A binder at this site has to cover exposed valine and methionine side chains while also accommodating the acidic residues around them, on a surface made of several loops and a stretch of helix. The target was a 2Fe-2S iron-sulfur cluster binding domain-containing protein from Actinomycetes, and the binder was a 74-residue minibinder.

Target sequence: MTFTVEETGRELVLDASGHATLMQVAVEADVPGIVGECGGEMTCGTCHVHVESTPAGYTAARSHDEEDMLEVVDAPAPGSRLACQLPVTPAVAGLRLRVPAPS

Starting design: QELFLRVDGEEGFLTVRDLPPGRAYAKVVVLMSYDNGRRWYPYRLWRIPRSAPRADLPFTFLAPPTRVRVEVRD

Modelled complex:
Amino acid sequence: MTFTVEETGRELVLDASGHATLMQVAVEADVPGIVGECGGEMTCGTCHVHVESTPAGYTAARSHDEEDMLEVVDAPAPGSRLACQLPVTPAVAGLRLRVPAPS
Amino acid sequence: QELFLRVDGEEGFLTVRDLPPGRAYAKVVVLMSYDNGRRWYPYRLWRIPRSAPRADLPFTFLAPPTRVRVEVRD
Repeated sequence: MTFTVEETGRELVLDASGHATLMQVAVEADVPGIVGECGGEMTCGTCHVHVESTPAGYTAARSHDEEDMLEVVDAPAPGSRLACQLPVTPAVAGLRLRVPAPS
Repeated sequence: QELFLRVDGEEGFLTVRDLPPGRAYAKVVVLMSYDNGRRWYPYRLWRIPRSAPRADLPFTFLAPPTRVRVEVRD
């Protein structure tokens, strides 16, 4: 799966195996702009990403708590998600996420 | 409205009183910065009934931020 970092223009191709969420993948890889402060136990805005490309068979439910937090994140977009709410599944390989630059 | 925020290292405590009229619930948001306010992250969000005269909201950080801010939204 791939993270693109808008602020630097860098692209990171990462192996998601061994992690439960894409936030954990990003934190392990030190992806710029992904803090993961809440550790995924509650919904917070420190793992906000834009979903650029979703592979076939990848689905992730959006909770009311995620929807509320996404209303208050910096640089919101139609593809905005919290990476802690994006599970690692076998279908994750083609997933592309962008870390938005601060506005 | 009245907002009282105390942050001591990793511990935070927010009191909200007398929310202004609006939707049935207000979103009370704690935002944090690790770079002295250059970049802000929403960290905690509570939905508080505007009919409530007071809400006391304890919370913790995993690492102490350099700045903390509170917003009330619809």

All structures and outcomes described here were computed, and none was measured in an experiment. Each mutant was made from the best design so far and compared with it.

## Mutant 1: R47Y

Binder Arg47, on strand 4, formed a salt bridge with Asp68 in the target's helix. Its mutation to tyrosine was disfavored by the calculation and was not kept. Tyr47 lay against Asp68 and hydrogen-bonded to it, but a neutral partner probably offered the carboxylate less than a charged one had.

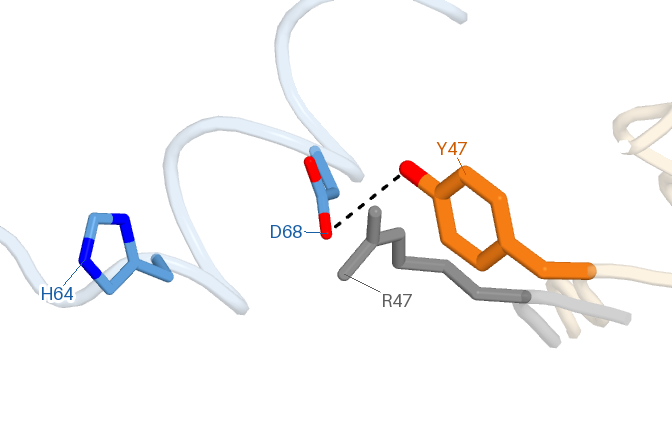
R47Y beside target His64 and Asp68, with the old side chain in gray, the new one in orange and target residues in blue. The close-ups each come from a single predicted structure, whose polar contacts are dashed; a bond that most other predictions lack is treated as absent in the text.

## Mutant 2: P42Q and R44M

On strand 4, binder Pro42 made a backbone-to-backbone hydrogen bond with target Gly45 and nestled against Met69, Val72 and Val73, while binder Arg44 touched target Met42. The double mutant came out far behind in the prediction and was dropped. It could not be placed reliably on the target. A flexible, polar glutamine may have suited the proline's nonpolar surroundings poorly, though neither mutation was tested alone.

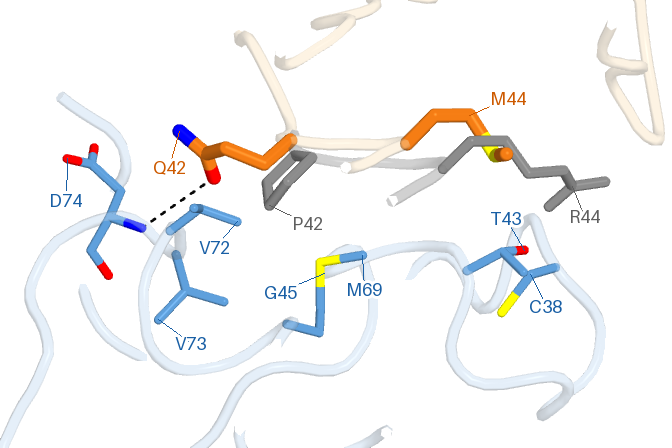
P42Q and R44M, with target residues including Gly45, Met69, Val72 and Val73.

## Mutant 3: Y41W and L45Q

Binder Tyr41 rested on target Val35 and Thr46, and binder Leu45 on the helix at target Asp68, Met69 and Val72. Mutating both was expected to hurt greatly, and neither change was retained. The model gave no dependable arrangement of the complex. Tryptophan may have been too bulky, or glutamine too polar for the helix face.

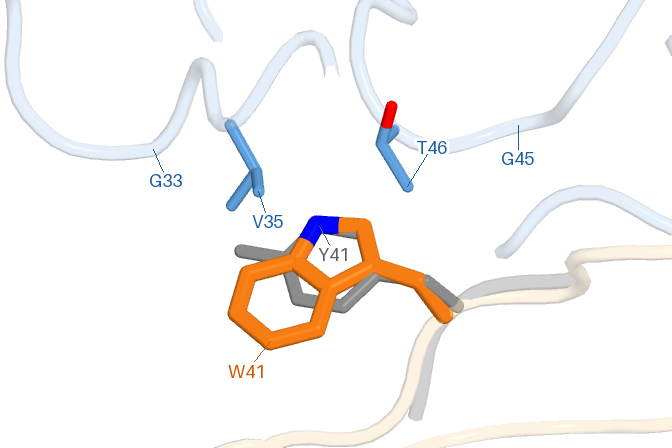
Y41W near target Gly33, Val35, Gly45 and Thr46.

## Mutant 4: I48V

Binder Ile48, further along strand 4, had no consistent contact with the target. Shortening it to valine left the prediction about level, so isoleucine stayed. Val48 made no lasting contact either, which probably explains why the missing carbon mattered little.

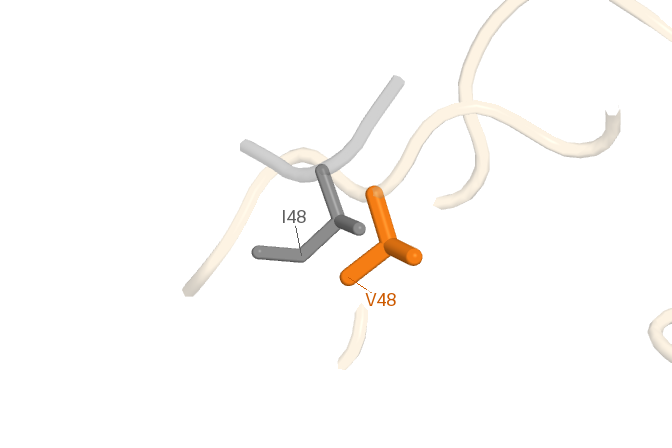
I48V, with no target residue near enough to be drawn.

## Mutant 5: V29N and R47N

Asparagine replaced both binder Val29, which met target Val72 from strand 3, and binder Arg47, the salt-bridge partner of target Asp68. The calculation disfavored the pair, and it was set aside. Each asparagine only grazed the corresponding target residue. The loss of a hydrophobic contact and of a charge pair could both have contributed.

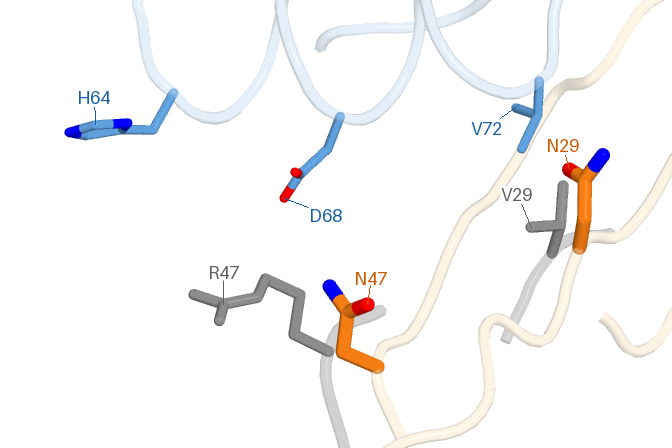
V29N and R47N opposite target His64, Asp68 and Val72.

## Mutant 6: R39T

From a binder loop, Arg39 formed a salt bridge with target Glu7 and leaned on target Pro102. Threonine in its place came out behind in the prediction and was not adopted. Thr39 still touched Pro102, so the likely cost was the link to Glu7, which a short, neutral side chain could not supply.

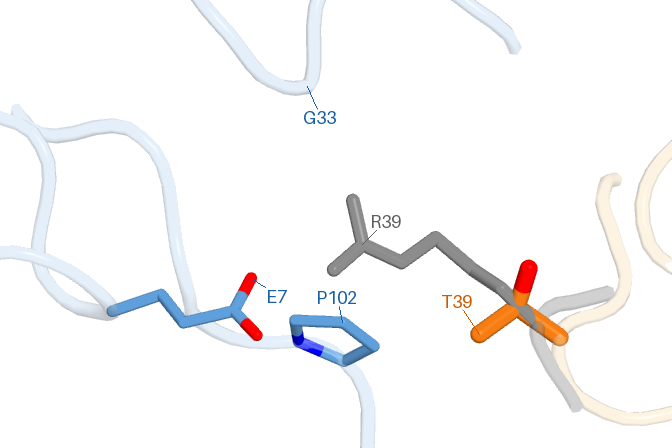
R39T with target Glu7, Gly33 and Pro102.

## Mutant 7: V29I and Y43Q

Binder Val29 touched target Val72, and binder Tyr43, on strand 4, lay against target Glu37 and Cys44. The two mutations were expected to make little difference, and the starting design remained the best so far. Ile29 kept the Val72 contact, while Gln43 hydrogen-bonded to Glu37 and lost Cys44. Among other shifts, binder Arg38 gained a salt bridge with target Glu7, and binder Ala63 lost its backbone hydrogen bond to Glu37. The gains and losses may have cancelled.

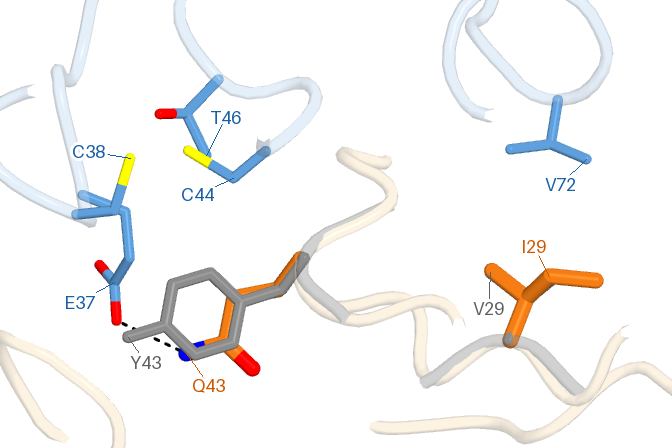
V29I and Y43Q, with target residues including Glu37, Cys44 and Val72.

## Mutant 8: Y34R

Tyr34, in a binder loop, sat against target Val35 and hydrogen-bonded to target Glu37. Arginine here was favored by the calculation, and this mutant became the best design so far. Arg34 kept the Val35 contact and formed a salt bridge with Glu37, plausibly a better match for an acidic surface. Elsewhere, binder Arg47 gained a salt bridge with target Asp65, and binder Arg73 a hydrogen bond to the backbone of target Glu71.

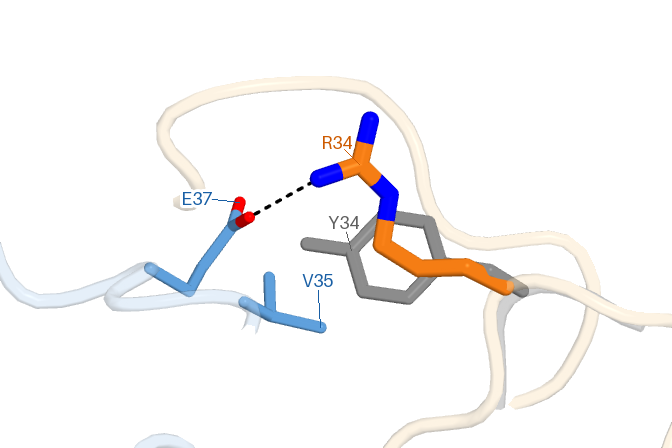
Y34R next to target Val35 and Glu37.

## Mutant 9: Y41K and L62K

Binder Tyr41 now hydrogen-bonded to the backbone of target Gly33 as well as covering Val35 and Thr46, and binder Leu62 touched target Glu37 from a loop. Lysine at both positions was expected to hurt, so neither was carried forward. Lys41 retained only Thr46, while Lys62 met target Cys38 and formed a salt bridge with target Glu41. The new charge pair may not have repaid the loss of the ring's contacts, although the two effects could not be separated.

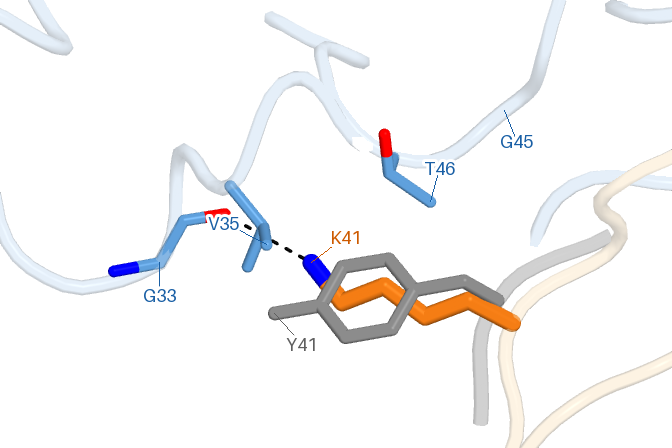
Y41K among target Gly33, Val35, Gly45 and Thr46.

## Mutant 10: R39E and R47V

Binder Arg39 paired with target Glu7 and touched Pro102, and binder Arg47 paired with target Asp65 and Asp68. The calculation strongly disfavored replacing them with glutamate and valine, and both arginines stayed. Glu39 merely brushed Pro102, as Val47 did Asp68, and binder Lys27 also lost its salt bridge to Asp68. Removing positive charge while placing a carboxylate near Glu7 probably added repulsion to the lost attraction.

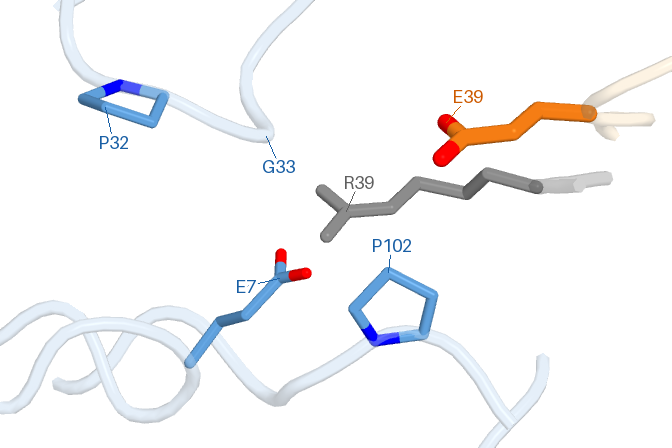
R39E near target Glu7, Pro32, Gly33 and Pro102.

## Mutant 11: R39F and R47P

The same binder arginines, partners of target Glu7 and of target Asp65 and Asp68, were changed to phenylalanine and proline. This mutant came out behind in the prediction and was discarded. Phe39 rested on target Pro102, while Pro47 had no stable contact. Lost salt bridges were again a likely cause, and proline, which lacks a backbone NH, may also have unsettled the strand.

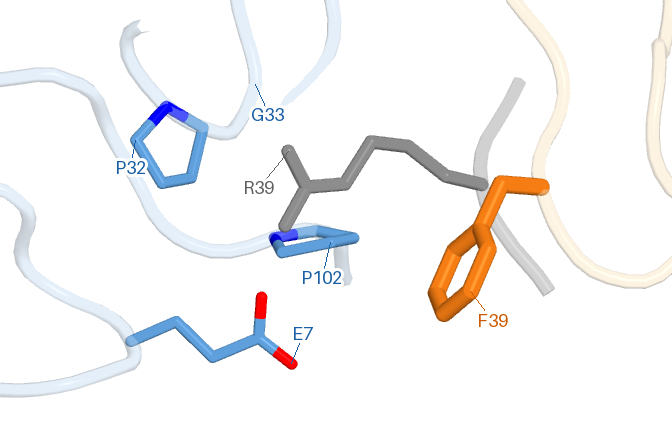
R39F with target Glu7, Pro32, Gly33 and Pro102.

## Mutant 12: Y43I and R47Y

Binder Tyr43 lay against target Glu37 and Cys44, and binder Arg47 still bridged to target Asp65 and Asp68. With isoleucine and tyrosine in their places, the mutant came out ahead in the prediction, and both mutations joined Y34R in the best design so far.

Ile43 only skimmed target Glu37, Met42, Cys44 and Thr46, while Tyr47 lay against Asp68 and hydrogen-bonded to it. Binder Tyr41 settled against target Gly33, and binder Lys27 lost its bridge to Asp68. Since R47Y alone had been disfavored, Y43I may have supplied the gain, but that earlier comparison lacked Arg34. The contacts did not clearly explain the result.

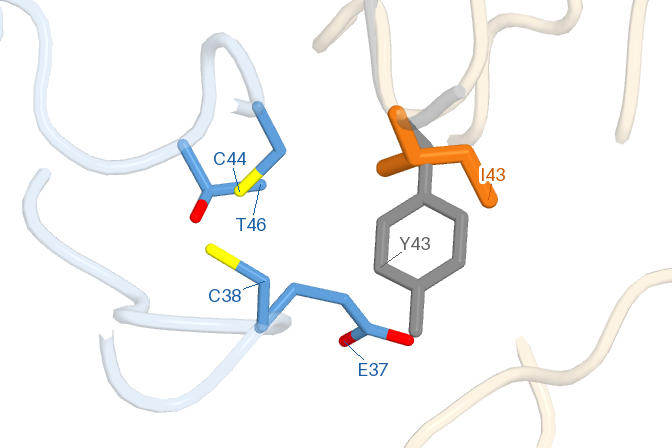
Y43I beside target Glu37, Cys38, Cys44 and Thr46.

## Mutant 13: K27Y and V29M

On strand 3, binder Lys27 formed a salt bridge with target Glu71, and binder Val29 touched target Val72. These mutations were expected to hurt badly and were not kept. Tyr27 offered Glu71 a neutral hydrogen bond, and Met29 still met Val72, but binder Arg73 lost its own contact with that valine. Lost charge and crowding by larger side chains were both plausible, though the contact changes looked modest for so large a drop.

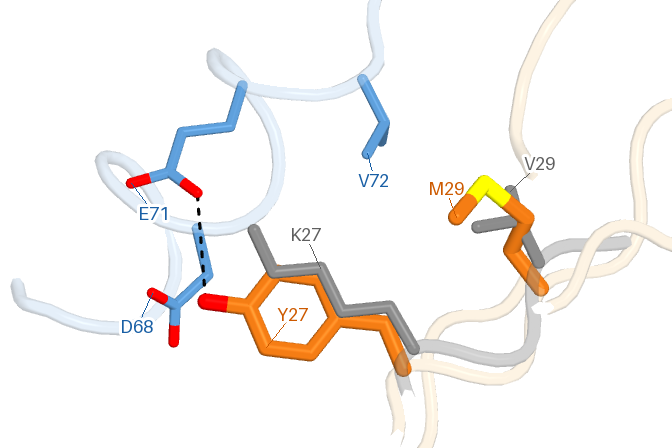
K27Y and V29M facing target Asp68, Glu71 and Val72.

## Mutant 14: Y41R and Y47R

Binder Tyr41 contacted target Gly33, Val35 and Thr46, and binder Tyr47 hydrogen-bonded to target Asp68. Arginine at both positions was disfavored by the calculation, so the tyrosines remained. Arg47 regained its salt bridges with target Asp65 and Asp68 and also engaged His64. Arg41 kept Thr46 and the hydrogen bond to Gly33's backbone but no longer covered Val35. As with Y41K, this suggested that a flat ring suited position 41 better than a flexible cation, though neither mutant isolated that change.

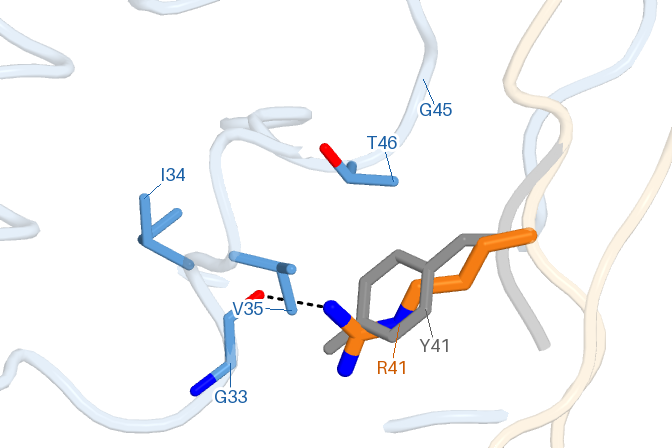
Y41R, with target residues including Gly33, Val35 and Thr46.

## Mutant 15: L45N

Binder Leu45 lay on target Asp68 and Met69. The asparagine mutant came out behind in the prediction, and leucine was retained. Asn45 scarcely reached either residue, probably because it was too short and polar to cover this part of the helix. That reading also fit the earlier mutant carrying the polar L45Q.

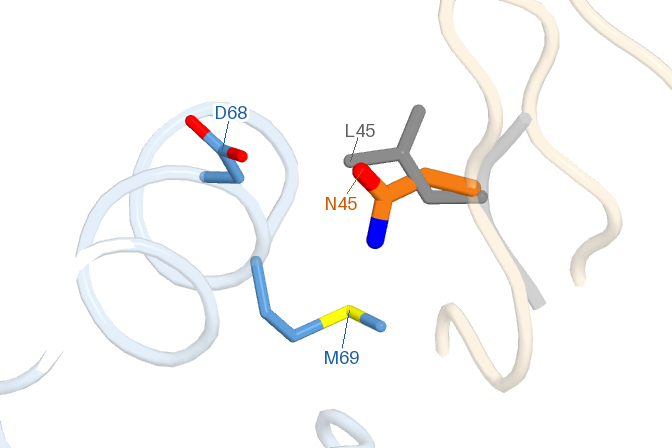
L45N opposite target Asp68 and Met69.

## Mutant 16: R34Y and A63R

Binder Arg34 formed a salt bridge with target Glu37, while Ala63, in another binder loop, by now had no persistent contact. The calculation favored the double mutant, which became the best design so far. Tyr34 rested on target Val35 without the salt bridge. Arg63 also lay against Val35, hydrogen-bonded to its backbone, and used its own backbone to bond to Glu37. Since arginine had earlier outranked tyrosine at position 34, A63R was the likelier source of the gain, perhaps by adding contacts while keeping a positive charge nearby. It was not tested alone.

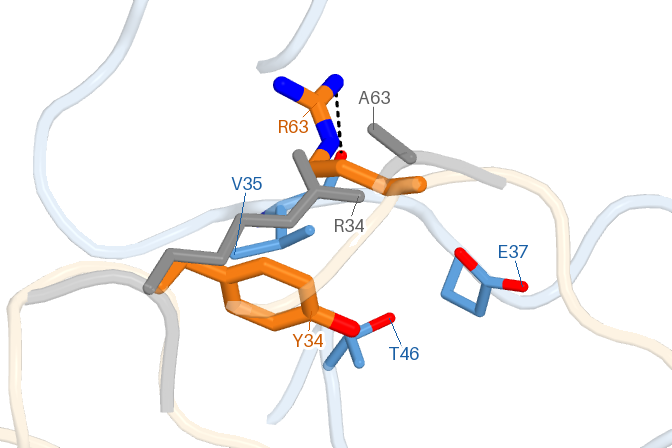
R34Y and A63R around target Val35, Glu37 and Thr46.

## Mutant 17: V29F and R73K

Binder Val29 and Arg73, the latter on strand 6, both touched target Val72. Changing them to phenylalanine and lysine was expected to hurt, and the pair was dropped. Phe29 spread across target Asp68, Met69 and Val72, and Lys73 stayed on Val72. However, binder Leu45 lost Asp68, and binder Arg63 lost its packing against target Val35 and its bond to Glu37. The bulky ring may have shifted the binder, although the lysine could also have contributed.

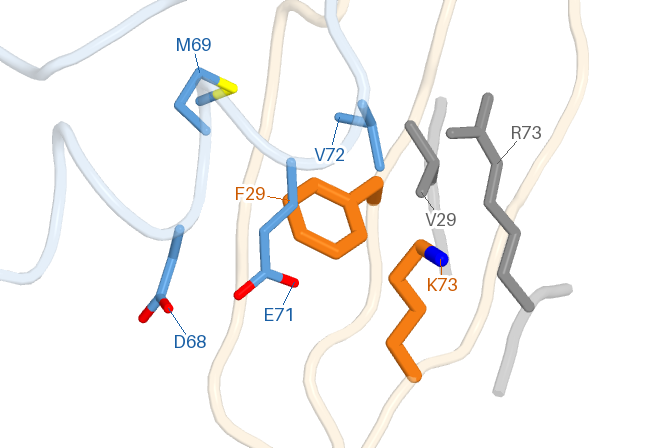
V29F and R73K with target Asp68, Met69, Glu71 and Val72.

## The resulting design

Mutant 16 was the best overall and came out far ahead of the starting design, with a confidently predicted interface. It differed from the start by Y43I, R47Y and A63R, position 34 having returned to tyrosine.

Final sequence: QELFLRVDGEEGFLTVRDLPPGRAYAKVVVLMSYDNGRRWYPIRLWYIPRSAPRADLPFTFLRPPTRVRVEVRD

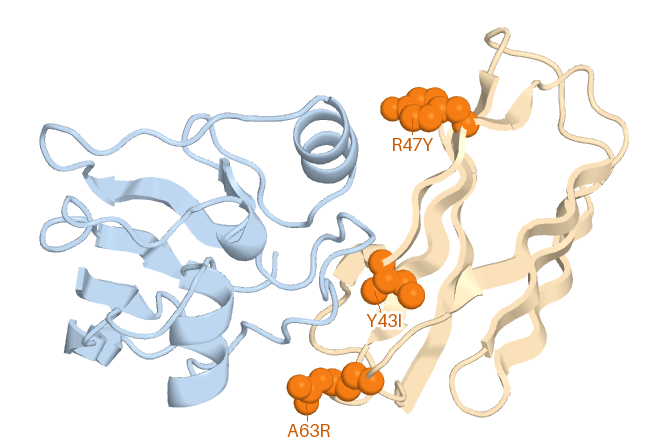
The whole final complex, with the target in pale blue, the binder in pale orange and the side chains that differ from the start as orange spheres.

## What this target wants

The predictions favored a largely nonpolar center on binder strand 4. Tyr41 covered target Val35 and Thr46 and bonded to Gly33's backbone, Pro42 joined target Gly45 backbone to backbone beside the helix, and Leu45 covered target Asp68 and Met69. A compact hydrophobic residue at binder position 29 appeared to suit target Val72. Only position 45 among these was tested by a single mutation.

Around that center, the favored designs placed positive charge near the target's acids: binder Arg39 at target Glu7, Lys27 at target Glu71, and an arginine at binder position 34 or 63 near target Glu37. At binder position 47 they kept a side chain able to reach and bond to target Asp68. Arginine was preferred in the direct comparison, while tyrosine came out ahead when introduced with Ile43.

The calculation argued against removing or reversing the charge at binder position 39 and against a polar residue at 45. On the weaker evidence of double mutants, it also disfavored replacing Lys27, Tyr41 or Pro42, and putting asparagine, methionine or phenylalanine at 29. Extra salt bridges did not rescue the mutants that gave up the ring of Tyr41.